Substitutions in an antibody Fv against a Cuscuta glutaredoxin domain-containing protein

The target was a glutaredoxin domain-containing protein from Cuscuta epithymum.

Target sequence: MAEMVNDLANEHPVVLFRKDEECCQCESIISLVQGNYGASLQIYNLDEQEEGDAMKEHLQSLGQLPAVYMGGNHLGSTEELLSMSITGTLKPTLLQVGAIFL

Starting Fv, numbered sequentially along each chain: VH: QVQLVESGGGLIQPGGSLRLSCAVSGFTVSKYYMTWVRQAPGKGLEWVSVINRDGQTKYADSVVGRFTISRDNSKNTLYLQMNSLRAEDTAVYYCASSGGPFSLVALFAYWGQGTLVTVSS VL: DIQMTQSPSTLSASVGDRVTITCRASQSISSFLAWYQQKPGKAPKLLIYDASTLQSGVPSRFSGSGSGTEFTLTISSLQPDDFATYYCQQYWEPYPPTFGQGTKVDIK

Predicted starting complex, target first:
Amino acid sequence: MAEMVNDLANEHPVVLFRKDEECCQCESIISLVQGNYGASLQIYNLDEQEEGDAMKEHLQSLGQLPAVYMGGNHLGSTEELLSMSITGTLKPTLLQVGAIFL
Amino acid sequence: QVQLVESGGGLIQPGGSLRLSCAVSGFTVSKYYMTWVRQAPGKGLEWVSVINRDGQTKYADSVVGRFTISRDNSKNTLYLQMNSLRAEDTAVYYCASSGGPFSLVALFAYWGQGTLVTVSS
Amino acid sequence: DIQMTQSPSTLSASVGDRVTITCRASQSISSFLAWYQQKPGKAPKLLIYDASTLQSGVPSRFSGSGSGTEFTLTISSLQPDDFATYYCQQYWEPYPPTFGQGTKVDIK
């Protein structure tokens, strides 16, 4: 199951895995990434995925949902994304993974 | 095993055109950022152009409007069309790529051997 | 564009010497710095990325340090294979990335 999650995470520069669209925490992530930086963000609703329950279980073993991947790497928690914004490293990282191009 | 092989360099007069090719093996050209970097004789390295996975392109100011980066996915090949060539375009041209599909897009882990373009009267 | 300045431009050294090359950025680039080795007639070879991380297959005598604006490449005991030109490169701003002017390491 780790391989399936990693395959999806490697198809896009920034990936957000969430259970469904009722994720309150996800609105601040989406606003920060797409809204503030105009960066590409791929969102997967795990309730809509084949093997979604197994993927949730795998992701929860790594941390908690919602889960963010940048450049194919799991960030650990969504607080790490916000910390990168505060420290000024988020935009350079988004550029480096190809989430911001034009 | 990754291999990048450039070709199409040569001697051309100012104002002429050349098309460089970079044949890619060991990975799919459309899944990586592909970059041209050049080096004038006895000089340092200069970034020229990049094409991303979606086919969007960027160019150095010194070449914008004259050079066009492109790829042919069926041949797994990167191209650089160079028009209106000038003496200052004389360089070895390298194709280069990062080590991962989405990580470190301007970190060049893979390089071809280079192809020499000489622009001289 | 971020300007990268290397020093020295050339140095002469003997096999076994400890060699240090310095790279300075015109603004902070955090640790978004790479080092390349280039021999005459050949493509650059990536040695170090993220300022201090060795690329796979690079001998452990190479090391990198620094962050912000000041960076160093160190060769702890120079070998015959290490006579080359070395370039630093920032990738904090990737469009364009920029390179230092190079440091040539010559045999003494």

No binding measurements entered this review; every structure and every outcome was predicted.

1. The call for heavy V50D was that predicted binding went down from the starting design. Heavy V50, in CDR-H2, lay against target F101, whereas the aspartate variant could not be placed reliably on the target. A carboxylate beside a phenyl ring probably paid for shedding water without finding a polar partner. The starting sequence remained the working design.

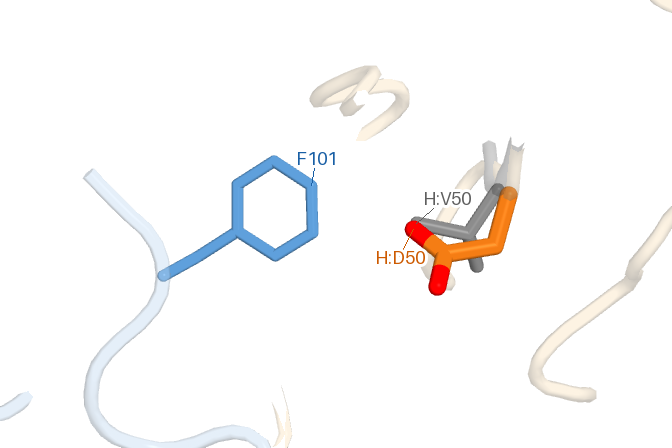
Heavy V50D laid onto the earlier design's pose beside target F101, with the old side chain gray, the new one orange and the target blue. Only one of the repeated predictions is pictured each time, with dashes for its possible hydrogen bonds; the discussion ignores those that don't recur across predictions.

2. The predicted outcome of light Y95P was a less stable complex with the target. Light Y95, in CDR-L3, had touched target L95 and F101; with proline, the binding geometry became uncertain. Losing the aromatic surface could explain this, as could constraining a loop already rich in proline. The tyrosine stayed.

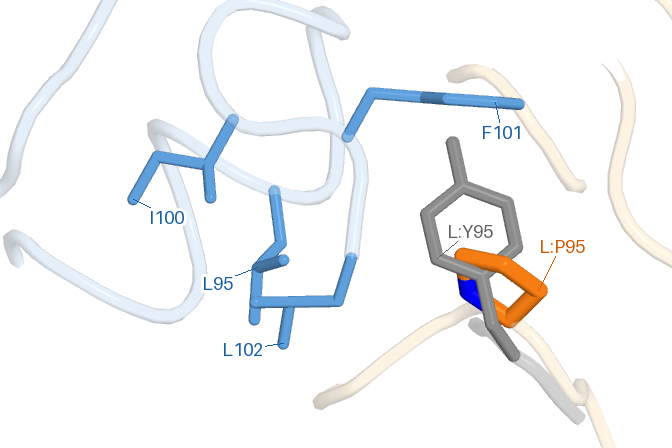
Light Y95P with target L95, I100, F101 and L102.

3. Against the target, the heavy N52D form was predicted to perform worse than the working design. Heavy N52, in CDR-H2, rested on target F101, and the variant gave no dependable complex to inspect. Aspartate nearly matches asparagine in shape, so the likelier problem was negative charge near the ring or the loss of a hydrogen bond donor. The substitution was dropped.

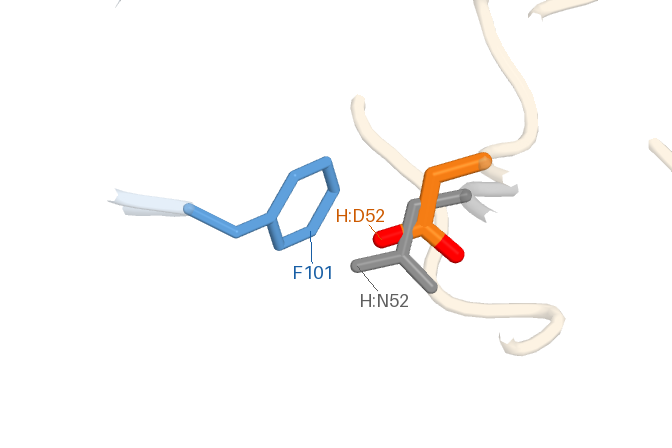
Heavy N52D beside target F101.

4. Once heavy F102Y was introduced, the Fv became a tighter binder in the prediction. The CDR-H3 phenylalanine had covered target N10, E11, H12 and P13. Tyrosine kept that footprint, reached target G71 and formed a hydrogen bond to the backbone of target E11. A ring with a polar tip plausibly suited this partly polar patch, although the new bond was not necessarily the cause. Heavy F102Y entered the working design.

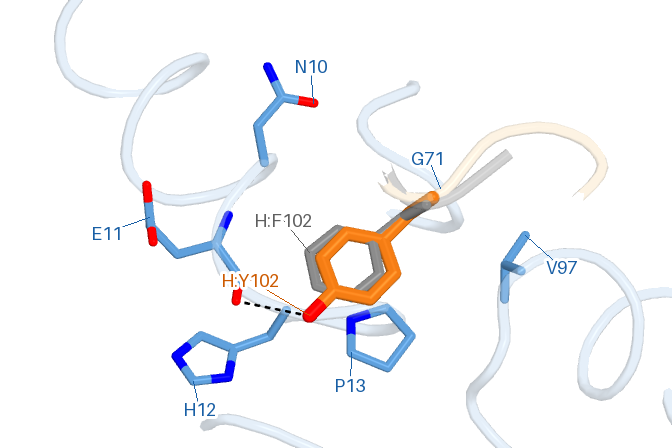
Heavy F102Y with target N10, E11, H12, P13 and G71.

5. Versus the working design, heavy K58V + light W92Y was predicted to bind worse. Heavy K58, in CDR-H2, had lain along target F101 and L102 and hydrogen bonded to the latter's backbone, while light W92, in CDR-L3, met target P92. No trustworthy arrangement emerged for the variant. Both side chains became smaller, and valine cannot replace lysine's amino group, but their separate effects were unresolved here. Neither was kept.

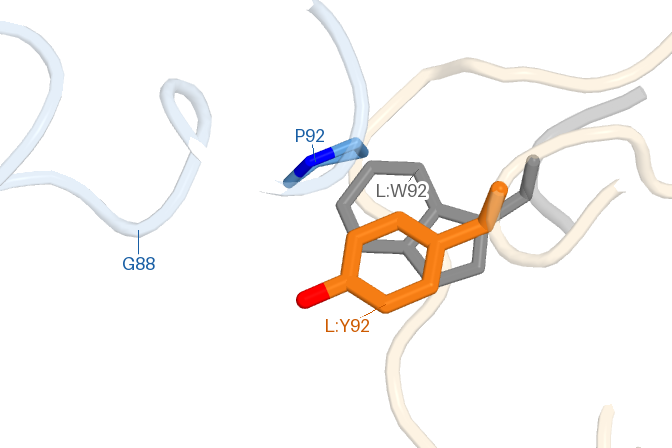
Light W92Y with target G88 and P92.

6. The light P94Y variant lost a great deal of predicted affinity. Light P94, in CDR-L3, had sat against target L95, and with tyrosine the Fv had no well-defined position on the target. Proline may have held the loop in shape, or the site may have lacked room for a large ring. The working design kept its proline.

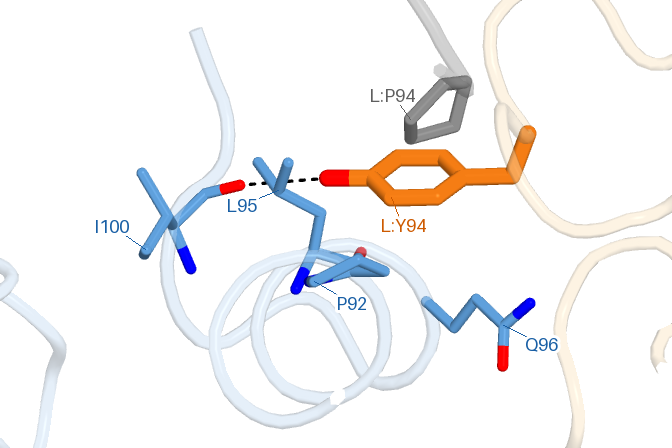
Light P94Y with target P92, L95, Q96 and I100.

7. The call for heavy A106S was that predicted binding went up sharply. The CDR-H3 alanine had only grazed target Q96, whereas serine hydrogen bonded to it through both side chain and backbone. Heavy L104 gained packing against that glutamine, heavy V105 gained a backbone hydrogen bond to it, and light F32 reached target T93. Hydrogen bonds from heavy Y33 and K58 to the backbones of target G98 and L102, respectively, disappeared. A glutamine amide both donates and accepts hydrogen bonds, and satisfying it more fully apparently outweighed those losses. Heavy A106S was carried forward.

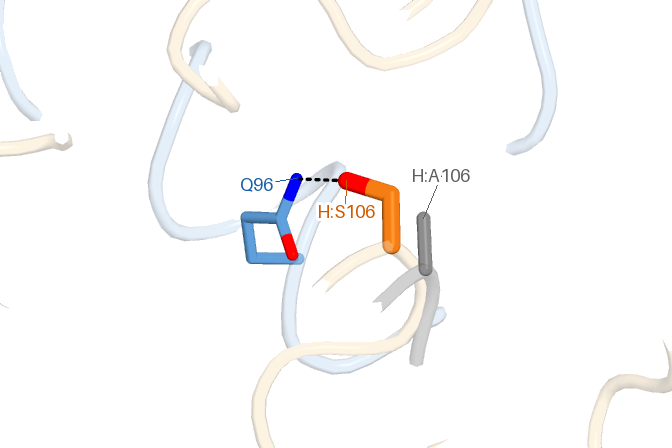
Heavy A106S beside target Q96.

8. The computed outcome of heavy Y102L + heavy L107Y was a much less stable complex. Within CDR-H3, leucine still covered target N10 through P13, as the tyrosine did at this stage, and heavy position 107 only brushed target Q96 with either residue. However, target Q96 lost its packing with heavy L104 and the recently gained backbone hydrogen bonds from heavy V105 and S106. This suggested a shifted loop, though neither substitution could be singled out. Both were discarded.

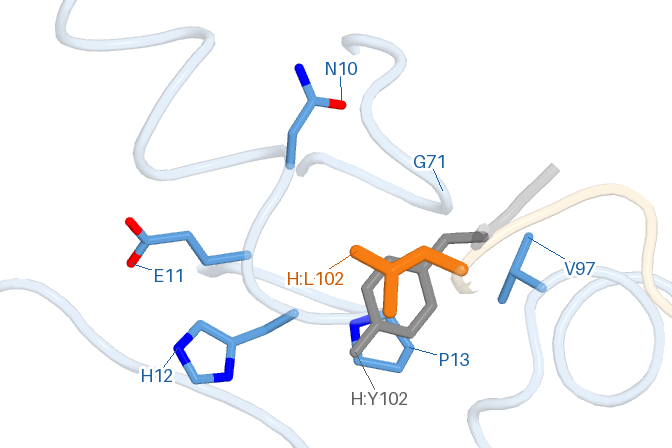
Heavy Y102L with target N10, E11, H12 and P13.

9. Against the target, the light W92Y form was computed to perform worse than the working design. Tryptophan by now spanned target G88, T89 and P92, of which tyrosine retained only P92. Heavy K58 regained its hydrogen bond to the target L102 backbone, and light F32 picked up target T89, but these did not compensate. The broader indole probably covered this surface better, and it was retained.

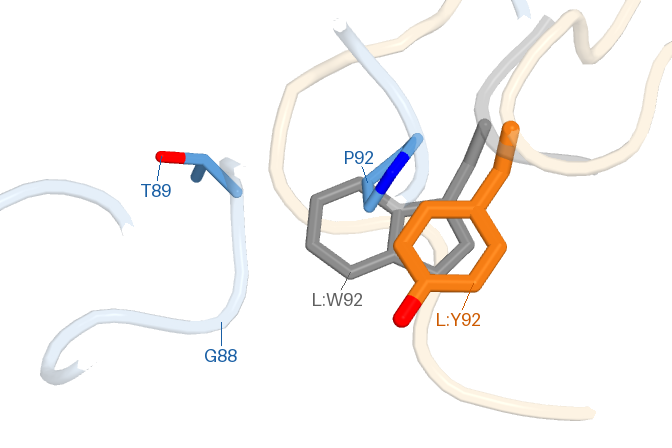
Light W92Y with target G88, T89 and P92.

10. Once heavy L104Y was introduced, the modelled Fv became a tighter binder. The CDR-H3 leucine had engaged target Q96 through packing and a backbone-to-backbone hydrogen bond. Tyrosine lacked that bond but extended across target T93, Q96 and V97, while light F32 withdrew from target T93 and Q96. Wider coverage of the helix by a flat ring was the likely benefit. Heavy L104Y joined the working design.

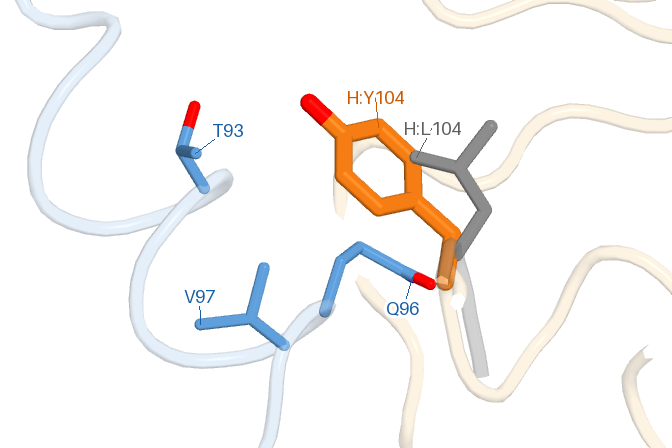
Heavy L104Y with target T93, Q96 and V97.

11. Versus the working design, heavy S98P + heavy G99S was predicted to bind better. Neither position, at the start of CDR-H3, touched the target consistently before or after, so contacts did not explain the gain. Adding proline and removing glycine both restrict a backbone, which may have favored the bound shape of the loop. The substitutions were carried forward together, their individual contributions unknown.

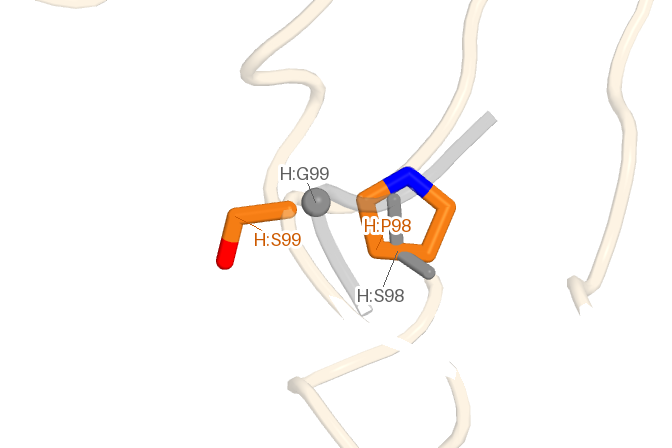
Heavy S98P + heavy G99S, with no target residue near enough to be drawn.

12. The heavy Y102F + light Y95P variant lost predicted affinity. Phenylalanine preserved the packing at heavy position 102 but gave up the hydrogen bond to the target E11 backbone. Light Y95 had leaned on target F101, whereas proline merely skimmed target L102, and light W92 lost target G88. Light Y95P was the stronger suspect, having already been unfavorable alone in variant 2. The pair was set aside.

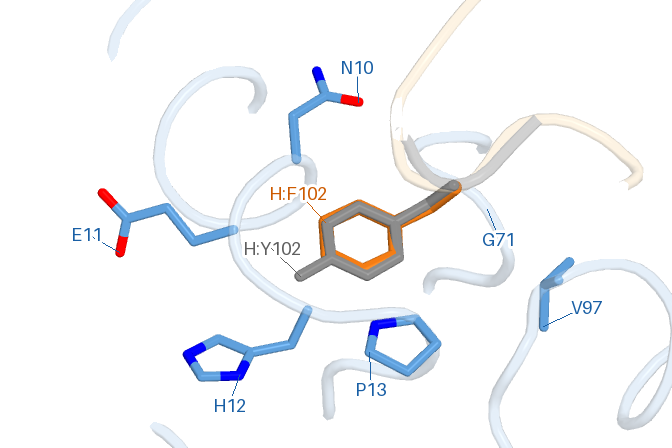
Heavy Y102F with target N10, E11, H12, P13 and G71.

13. The call for heavy Q56F + heavy K58R was that predicted binding went down. Both CDR-H2 positions still touched target F101, and arginine kept the contact with target L102 while adding a hydrogen bond to its backbone. Elsewhere, heavy V50 parted from target F101 and light W92 from target G88. The bulkier pair may have displaced neighboring packing, at a cost the added bond did not cover. Neither substitution was adopted.

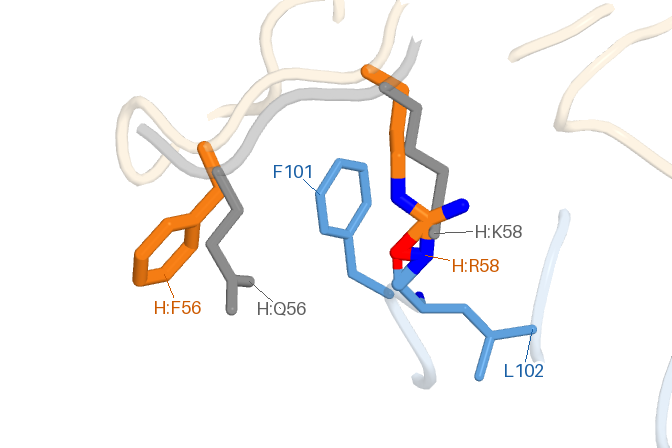
Heavy Q56F + heavy K58R with target F101 and L102.

14. The predicted outcome of heavy N52G was a destabilized complex. Asparagine had contacted target F101, but glycine made no lasting contact, and heavy V50 also came away from that ring. Together with variant 3, this suggested that the position needed a neutral side chain to help enclose the phenylalanine. The asparagine was kept.

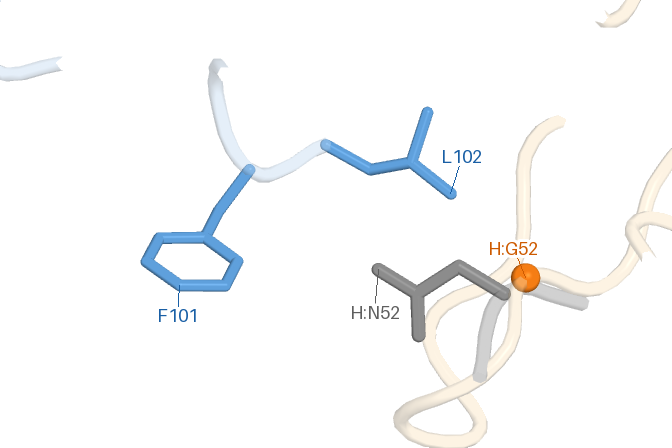
Heavy N52G with target F101 and L102.

15. Against the target, the heavy Y104A + light W92Y form was expected to perform worse than the working design. Alanine kept target Q96 but surrendered target T93 and V97, and the light-chain tyrosine again held target P92 without G88 or T89. Light F32 returned to target Q96. Reduced aromatic coverage was a reasonable explanation, but light W92Y had been unfavorable alone, so the cost of the alanine was unknown. Both were dropped.

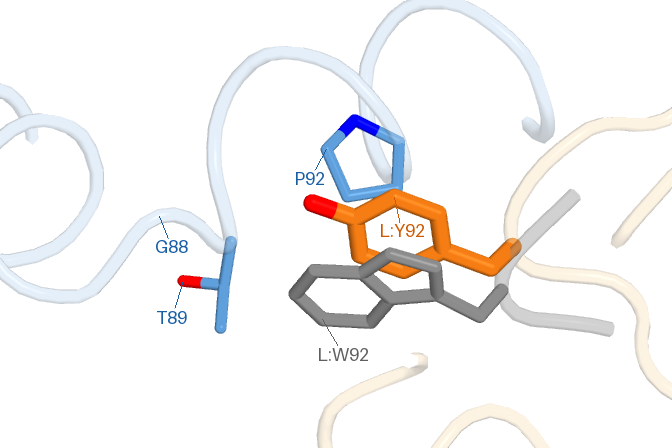
Light W92Y beside target G88, T89 and P92.

16. Once heavy Q56E was introduced, the Fv became neither a tighter nor a weaker binder in the prediction. Glutamate lay against target F101 as glutamine had. Negative charge was tolerated here, unlike aspartate at heavy positions 50 and 52, perhaps because the methylene groups could meet the ring while the tip stayed in water. The working design kept glutamine.

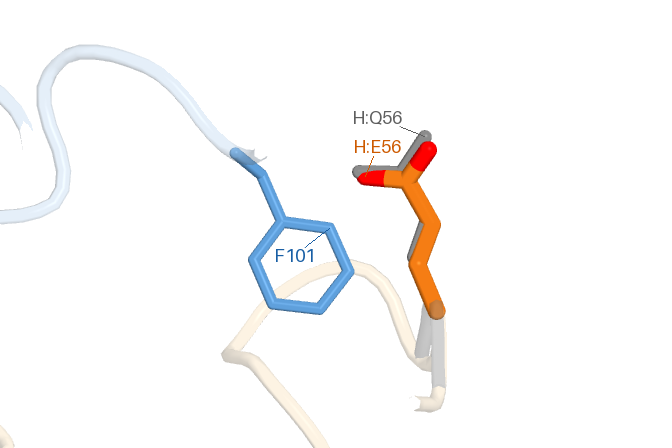
Heavy Q56E beside target F101.

17. Versus the working design, heavy Y102F was predicted to bind about equally well. Phenylalanine maintained the contacts with target N10 through P13 and G71, losing only the hydrogen bond to the target E11 backbone. That bond therefore seemed to matter little in this background, and the gain in variant 4 may have owed more to reaching target G71. The result also pointed further to light Y95P as the liability in variant 12. Tyrosine stayed.

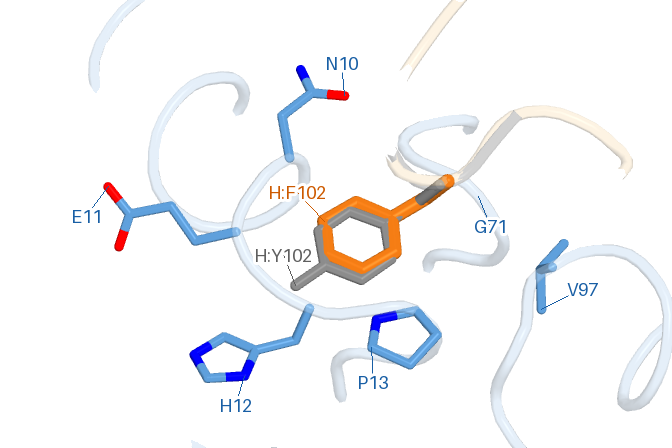
Heavy Y102F beside target N10, E11, H12, P13 and G71.

18. The heavy K58R + heavy V105P variant suffered a large loss of predicted affinity. Heavy K58 had touched target F101 and L102, while heavy V105, in CDR-H3, held target Q96 through packing and backbone hydrogen bonds. The variant yielded no credible bound structure. Proline has no backbone NH and could have disrupted that network, but neither substitution was tried alone. The working design was unchanged.

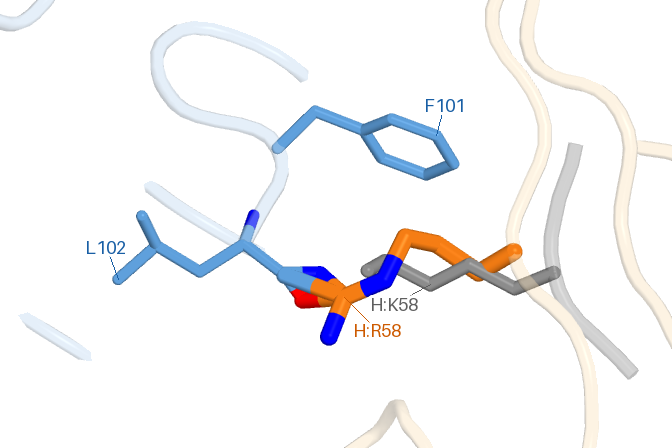
Heavy K58R with target F101 and L102.

The best design overall carried heavy S98P + G99S + F102Y + L104Y + A106S, with the light chain unaltered. It was predicted to bind far better than the starting Fv, and its interface was modelled with confidence.

Final sequence: VH: QVQLVESGGGLIQPGGSLRLSCAVSGFTVSKYYMTWVRQAPGKGLEWVSVINRDGQTKYADSVVGRFTISRDNSKNTLYLQMNSLRAEDTAVYYCASPSGPYSYVSLFAYWGQGTLVTVSS VL: DIQMTQSPSTLSASVGDRVTITCRASQSISSFLAWYQQKPGKAPKLLIYDASTLQSGVPSRFSGSGSGTEFTLTISSLQPDDFATYYCQQYWEPYPPTFGQGTKVDIK

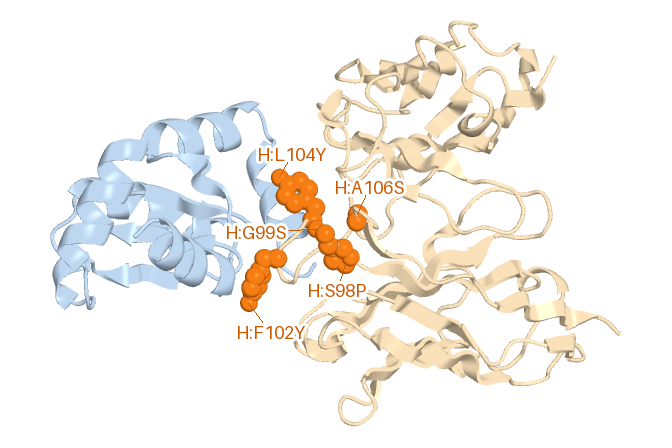
The whole final complex, with the target pale blue, the Fv pale orange and the side chains that differ from the start as orange spheres.

The predictions favored a binder that surrounded target Q96 with hydrogen bonds, supplied by a small hydroxyl side chain at heavy 106 and the backbones of heavy V105, heavy S106 and light Y91. Around that center they favored broad aromatics: tyrosine at heavy 104 over target T93, Q96 and V97, and tryptophan at light 92 over target G88, T89 and P92. At heavy 102, tyrosine or phenylalanine ultimately served about equally on target N10 through P13. Heavy P98 and S99 helped as a pair without steady target contact.

Target F101 formed the other main anchor, enclosed by heavy Y33, V50, N52, Q56 and K58 and light Y95, with light P94 on nearby target L95. Here the predictions favored the original aromatic, aliphatic and amide side chains and the lysine, while tolerating glutamate at heavy 56. They argued against aspartate at heavy 50 or 52, glycine at heavy 52, tyrosine at light 92 or 94, and proline at light 95. They also disfavored combinations that enlarged heavy 56 and 58 together or put the CDR-H3 backbone bonds to target Q96 at risk.